# Fitting a helical minibinder to a DUF2513 surface

An exposed β-sheet poses a mixed chemical problem. Its greasy side chains lie among charges and backbone polar groups, so a binder has to cover the former without depriving the latter of partners. Here the surface, with its neighbouring loops, belonged to a bacterial DUF2513 domain-containing protein, and the binder was an 82-residue helical miniprotein.

Target sequence: MKRDLELIRDLLFAIEASPEVDMVASLREKGYSEEQVGFHSYLLGDAEYARVIDVTTMGHVLPQALAINLTWKGYEFLDSARESNRWKKAKGALSKVGNTSFDVIVALLKEYAKQELGL

Starting binder: NSPAEAAQDRKDRKRLKKSLKKAEKLFREVEEENDKKTQEKYLGQAKKFVNQARKVKNAKLRSKWLRKFIRVARKYFAVVEQ

The two are predicted to dock like this:
């Protein structure tokens, strides 16, 4: 399954809004499959952006997790990704390189924020 | 005290220290095993609550199961991260 940068951003917002908002239901309304949500939650947990519980069953081909809360790194990622124009610019740049680490995405977002402020 | 009595006292203190260290090690091993059992219990409960949430169509009932999942998952992480 190819990593979906837009899902990663939507997932960070959904974890922040949990449990008041049903995270999986809200993301399914946006058109993501339950397996996409579970796999991307696993990726965020593996990279220590969220605390997750592994909920993989025998029927799953890919690891599946359910997030409970963001870590401090997760909040920094969310805050860096919050501004839509900056996110679109970062996503455009990353599409030319292929897959990259979450840390590189965050670093790029922070650089664009710095440039926008003239720092 | 004579040299022989001082030597015996030192030997007795070494034996006591060794016994205390052994008792401390055993206590830690028991605590670690209890922590593993508690972790397995909370993880099992968390997975059960997720499975219950997946089975229900009613949003209010699903939210109740998801809140139970979060409460027990927090207990799990409290044990893991101590």

All structures and binding effects below were computed, and none was measured. Every swap was made in the binder, and each variant was compared with the current lead, the best design up to that point.

## The N-terminus

The P3→A mutation was predicted to spare affinity for the target. Neither proline nor alanine at this helix 1 position made lasting contact with the target, and the starting design remained the current lead.

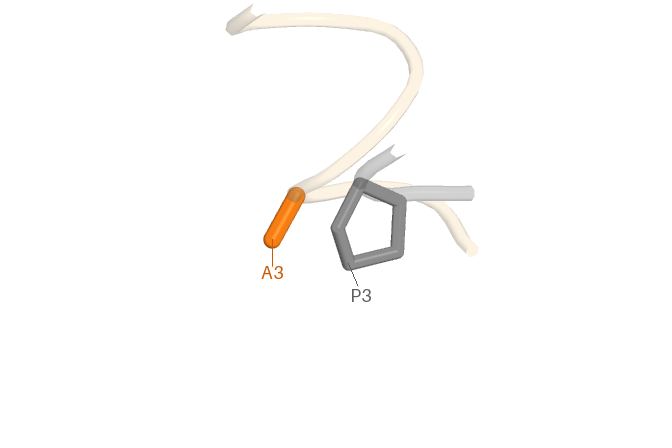
P3→A, with the old side chain gray and the new one orange; target residues, blue in close-ups, are too distant to appear. Dashes in these pictures mark polar contacts in a single prediction; a bond that most other predictions lack is treated as absent in the text.

## Helices 2 and 3 against the sheet

I'd call V50→Q with E81→Y a heavy loser for predicted binding. Binder V50, in helix 2, had rested against target V55, while binder E81, in helix 3, had formed a salt bridge with target R51. The variant could not be placed reliably on the target. It gave up a small hydrophobe and a charge together, so neither swap could be blamed alone.

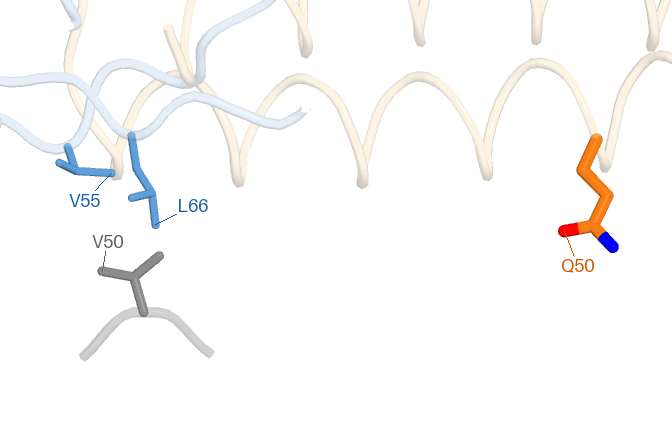
V50→Q laid onto the earlier pose, beside target V55 and L66.

Next came E81→P, and the predicted call was reduced binding. No dependable pose emerged. Proline cannot pair with the charge of target R51 and lacks the amide hydrogen used in a helix, and either deficit may have mattered.

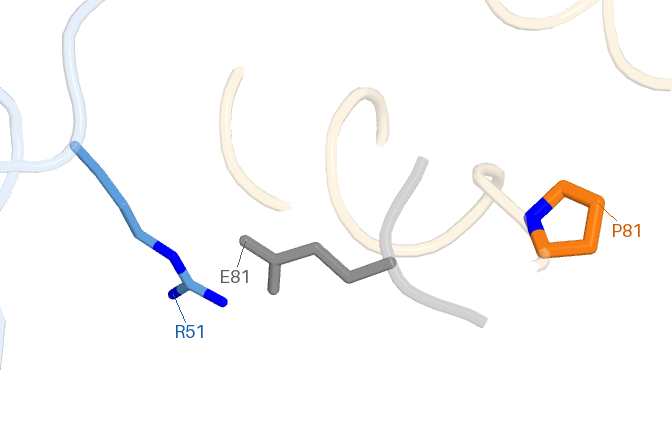
E81→P laid onto the earlier pose, beside target R51.

Together, L43→Y and A73→L were predicted to compromise affinity. Binder L43, in helix 2, had touched target I53, and binder A73, in helix 3, had lain against target I53 and I68. Larger side chains may have crowded this patch, but the variant's placement was uncertain and the two effects could not be separated.

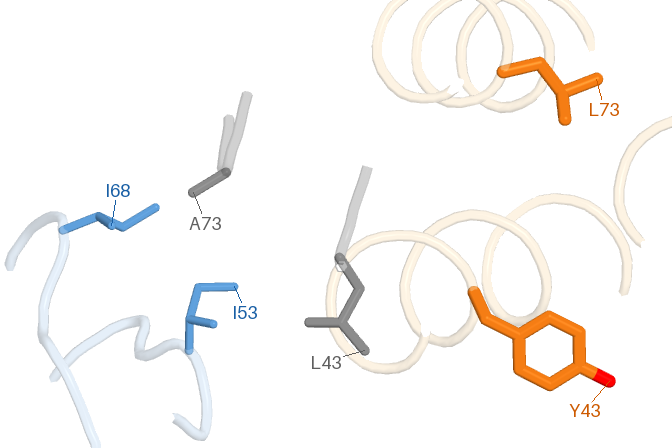
L43→Y and A73→L laid onto the earlier pose, with target I53 and I68.

I'd call V50→M a loser by a wide margin for modelled binding. Valine's contact with target V55 gave way to an unsettled pose. Methionine is also hydrophobic, so greasiness alone seemed insufficient. Like the glutamine tried earlier, it may have been too long for the space.

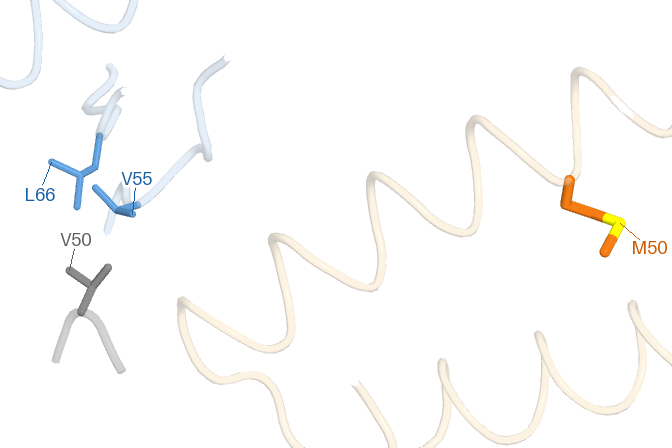
V50→M laid onto the earlier pose, near target V55 and L66.

## The aromatic residues of helix 3 and their surroundings

For W65→F with F77→W, the predicted call was enhanced binding. Binder position 65 had no stable target contact before or after. Binder F77 had nestled among target R51, V52, I53 and I68, whereas tryptophan leaned on R51 and hydrogen-bonded to the V52 backbone. The gain could have come from that bond or from position 65 altering the binder's own packing. Both swaps were carried into the current lead.

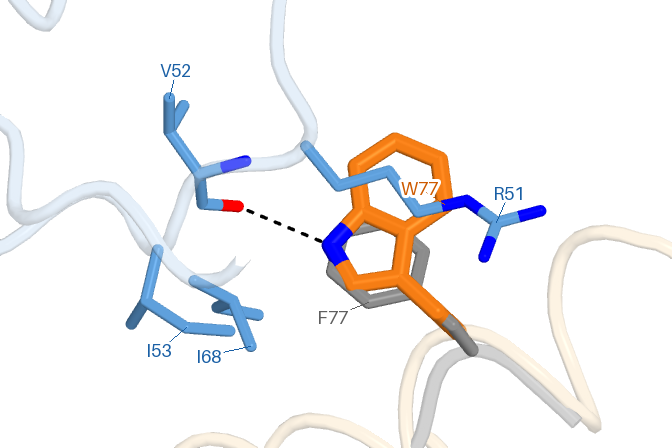
F77→W among target R51, V52, I53 and I68.

The L66→F mutation compromised computed affinity. The binder's leucine, in helix 3, had only grazed target D22, while phenylalanine reached the target's own L66. Meanwhile binder I70 traded its contact with target P19 for one with target I68. The ring may have cost more by disturbing its neighbour than it earned directly.

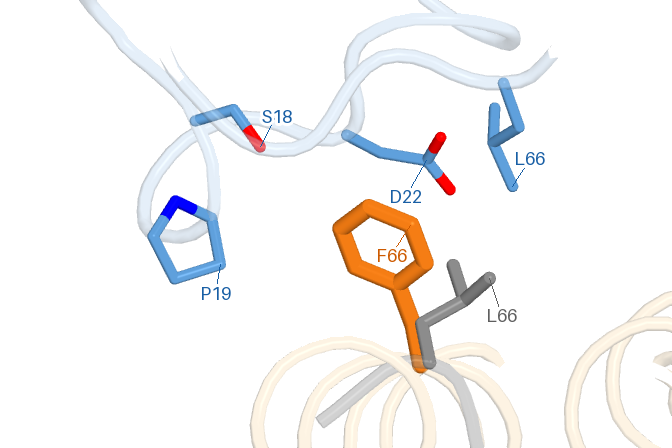
Binder L66→F near target S18, P19, D22 and L66.

I'd call K47→L with E81→Y a major loser for predicted binding. Binder K47, in helix 2, had just brushed target D54, and binder E81 had still paired with target R51. No trustworthy pose remained. Losing the salt bridge was a plausible cause, as in the earlier variants at position 81, though the lysine swap may have contributed.

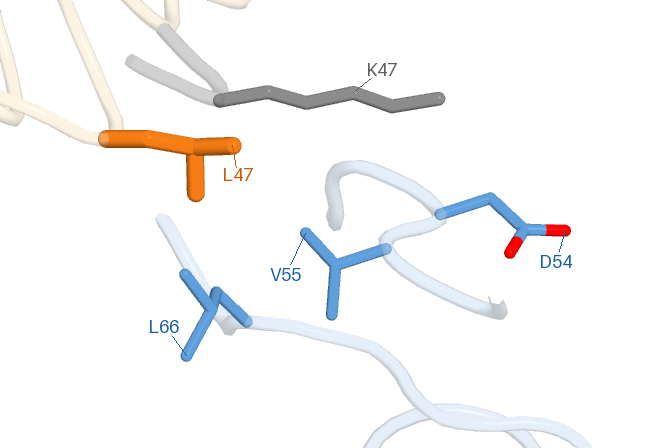
K47→L near target D54, V55 and L66.

With F69→L, the prediction was enhanced binding. The helix 3 phenylalanine had lain against target I53 and L66, yet leucine kept no regular contact, and the binder shifted. Binder L43, A73 and Y76 left target I53, while binder A46 met it. Binder K47 settled against target V55 and hydrogen-bonded to the backbone of target T56. Removing the ring apparently allowed a better seating, a reminder that a residue in contact is not necessarily helping. This variant became the current lead.

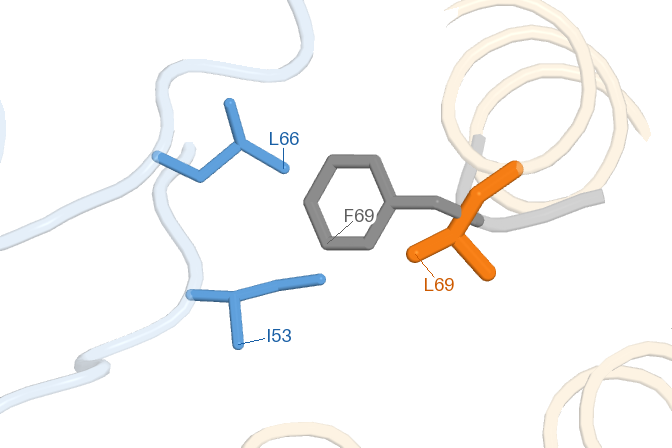
F69→L beside target I53 and L66.

## Along helix 3, from the target's loop to its strands

The I70→S mutation was predicted to compromise affinity severely. Binder I70 had spanned target P19, L66 and I68, linking a loop to the sheet, and with serine the binder had no well-defined placement. A small hydroxyl-bearing side chain probably could not cover that nonpolar patch.

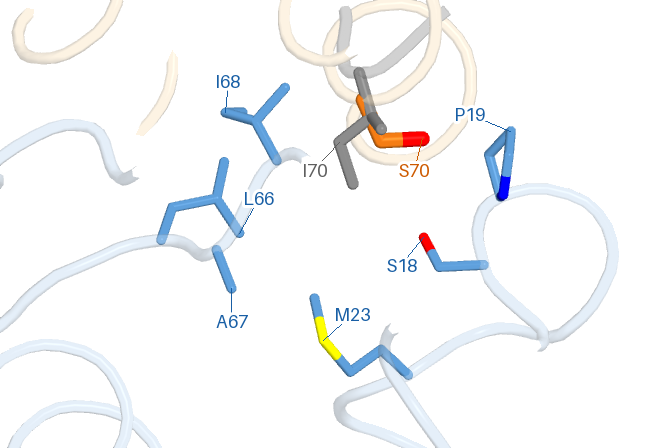
I70→S laid onto the earlier pose, with target residues including P19, L66 and I68.

I'd call R74→Q neutral for predicted binding. Arginine had hydrogen-bonded to the backbones of target I15, S18 and I68 and lain along target I68 and N69. Glutamine kept only the bond and contact with I68. The other bonds perhaps added little, since polar groups must shed water to form them. The current lead kept its arginine.

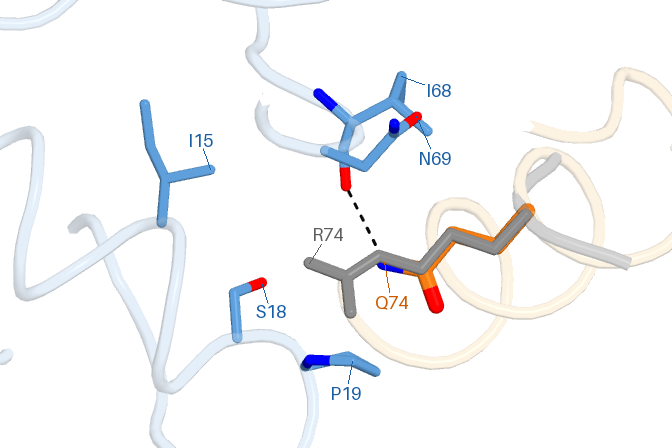
R74→Q with target I15, S18, P19, I68 and N69.

For the reversal W77→F, the predicted call was greatly enhanced binding. Tryptophan had touched target R51, V52 and I68, with a backbone hydrogen bond to R51. Phenylalanine lost that bond but added target I53 to those contacts. Elsewhere, binder A46 left target I53, and binder R74 lost its bond to target I15.

The smaller ring seemed to fit well enough to outweigh these losses. That cast doubt on tryptophan's part in the earlier gain, although the pose had changed since then. This variant became the current lead, retaining W65→F and F69→L.

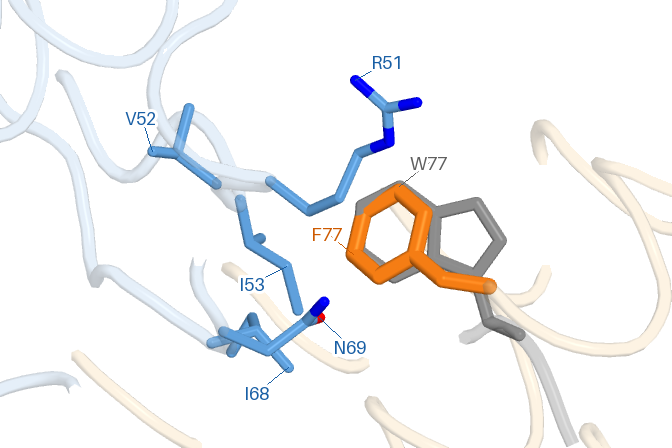
W77→F among target R51, V52, I53, I68 and N69.

## Helix 1

The A7→E mutation spared modelled affinity. Neither residue engaged the target consistently, so the new charge presumably had nothing there to attract or repel. The swap was not kept.

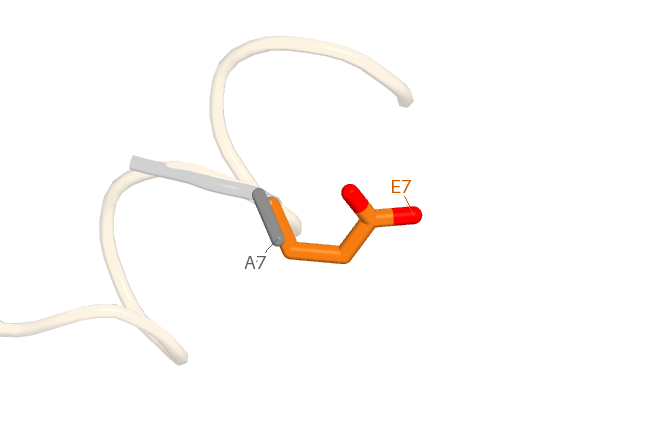
A7→E, with no target residue near enough to be drawn.

## Around target R51 and V55

I'd call F77→N a big loser for predicted binding. The ring's contacts with target R51, V52, I53 and I68 were replaced by just a backbone hydrogen bond to R51. Binder A46 and V50 picked up target I53 and binder R74 regained target I15, but binder N51 lost its bond to the backbone of target V55. A small amide seemed a poor substitute for a broad nonpolar face.

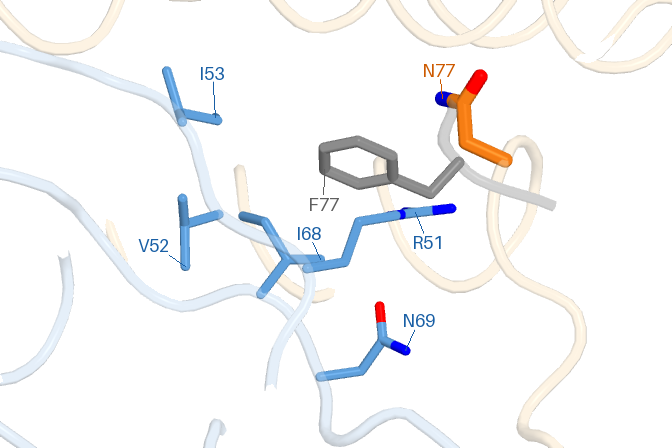
F77→N among target R51, V52, I53, I68 and N69.

For R74→G with E81→S, the predicted call was sharply reduced binding. Glycine lost arginine's bonds to the backbones of target S18 and I68 and scarcely reached target I68 and N69. Serine lost the salt bridge to target R51, and binder F77 slipped off target V52 and I68. Glycine may also have loosened helix 3, but neither swap's share could be isolated.

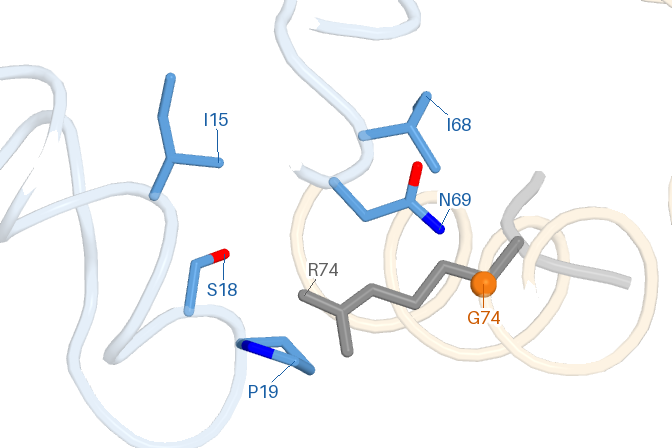
R74→G with target I15, S18, P19, I68 and N69.

The R54→K mutation was predicted to compromise affinity badly. This helix 2 arginine had only skimmed target E34, V55 and A65, whereas lysine pressed against V55 and bonded to the backbone of target T56. However, the pose shifted. Despite some gains elsewhere, binder K47 lost target D54, binder N51 lost target V55, and binder F77 lost target V52. The closer local fit may have pulled the wider interface out of register, even though the charge was unchanged.

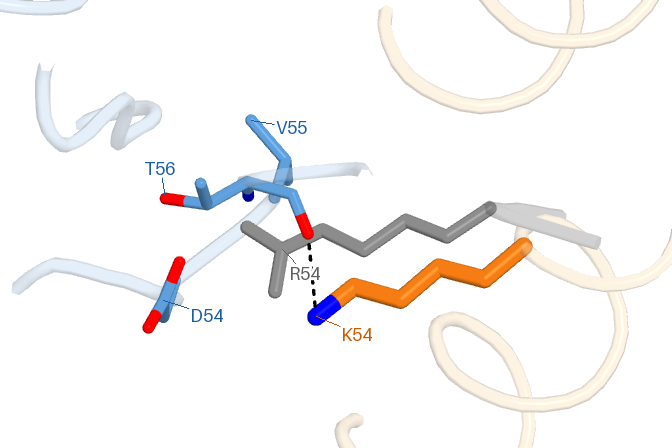
R54→K with the old binder laid onto the new pose, near target D54, V55 and T56.

I'd call E81→Q a heavy loser for computed binding. Glutamine still lay against target R51 but could not form the salt bridge. Binder K36 gained a salt bridge to target E48 and binder L43 met target R51 and I53, yet binder F77 left target V52 and I68, and binder N51 lost its bond to target V55. Because glutamine nearly matches glutamate in shape, this was the clearest sign that the charge itself mattered.

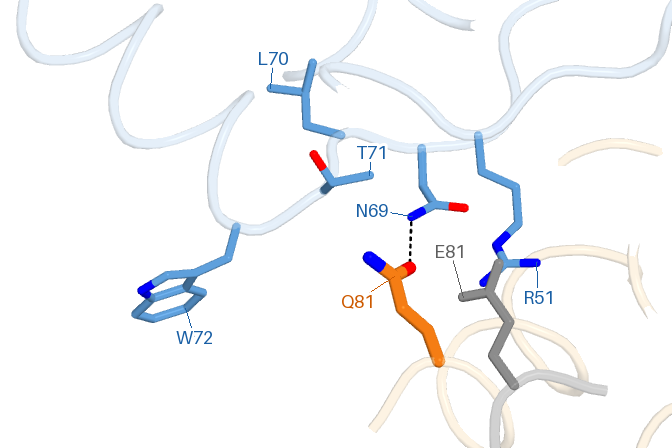
E81→Q near target R51, N69, L70, T71 and W72.

## The interface as a whole

The best design overall was the one produced by W77→F. It differed from the start only by W65→F and F69→L, yet it was predicted to bind far better, with a confidently modelled interface.

Final binder: NSPAEAAQDRKDRKRLKKSLKKAEKLFREVEEENDKKTQEKYLGQAKKFVNQARKVKNAKLRSKFLRKLIRVARKYFAVVEQ

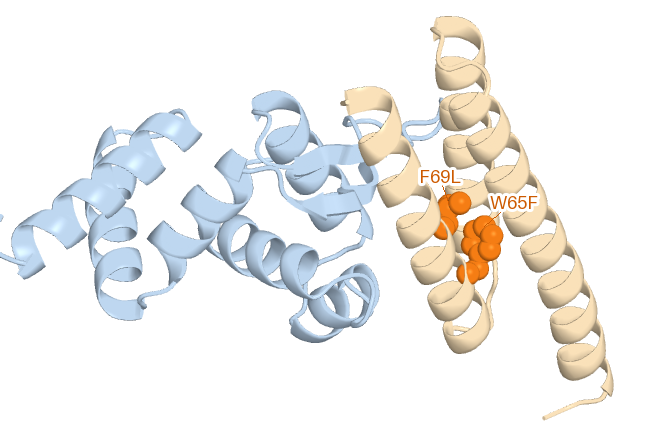
The final complex, with the target pale blue, the binder pale orange and side chains that differ from the start as orange spheres.

The predictions favored a closely fitted hydrophobic centre. On the binder, that meant phenylalanine at 77 against target R51, V52, I53 and I68, isoleucine at 70 across target P19, L66 and I68, and a compact valine at 50 beside target V55. Leucine was preferred to phenylalanine at binder position 69, apparently for the seating it allowed.

Around that centre, they favored a negative charge at binder position 81 facing target R51, and arginine over lysine at binder position 54. Binder K47, N51 and R74 supplied hydrogen bonds to the target's backbone, with glutamine also tolerated at 74. The predictions argued against small polar residues at 70 or 77, longer side chains at 50, phenylalanine at binder position 66, and any loss of the acid at 81.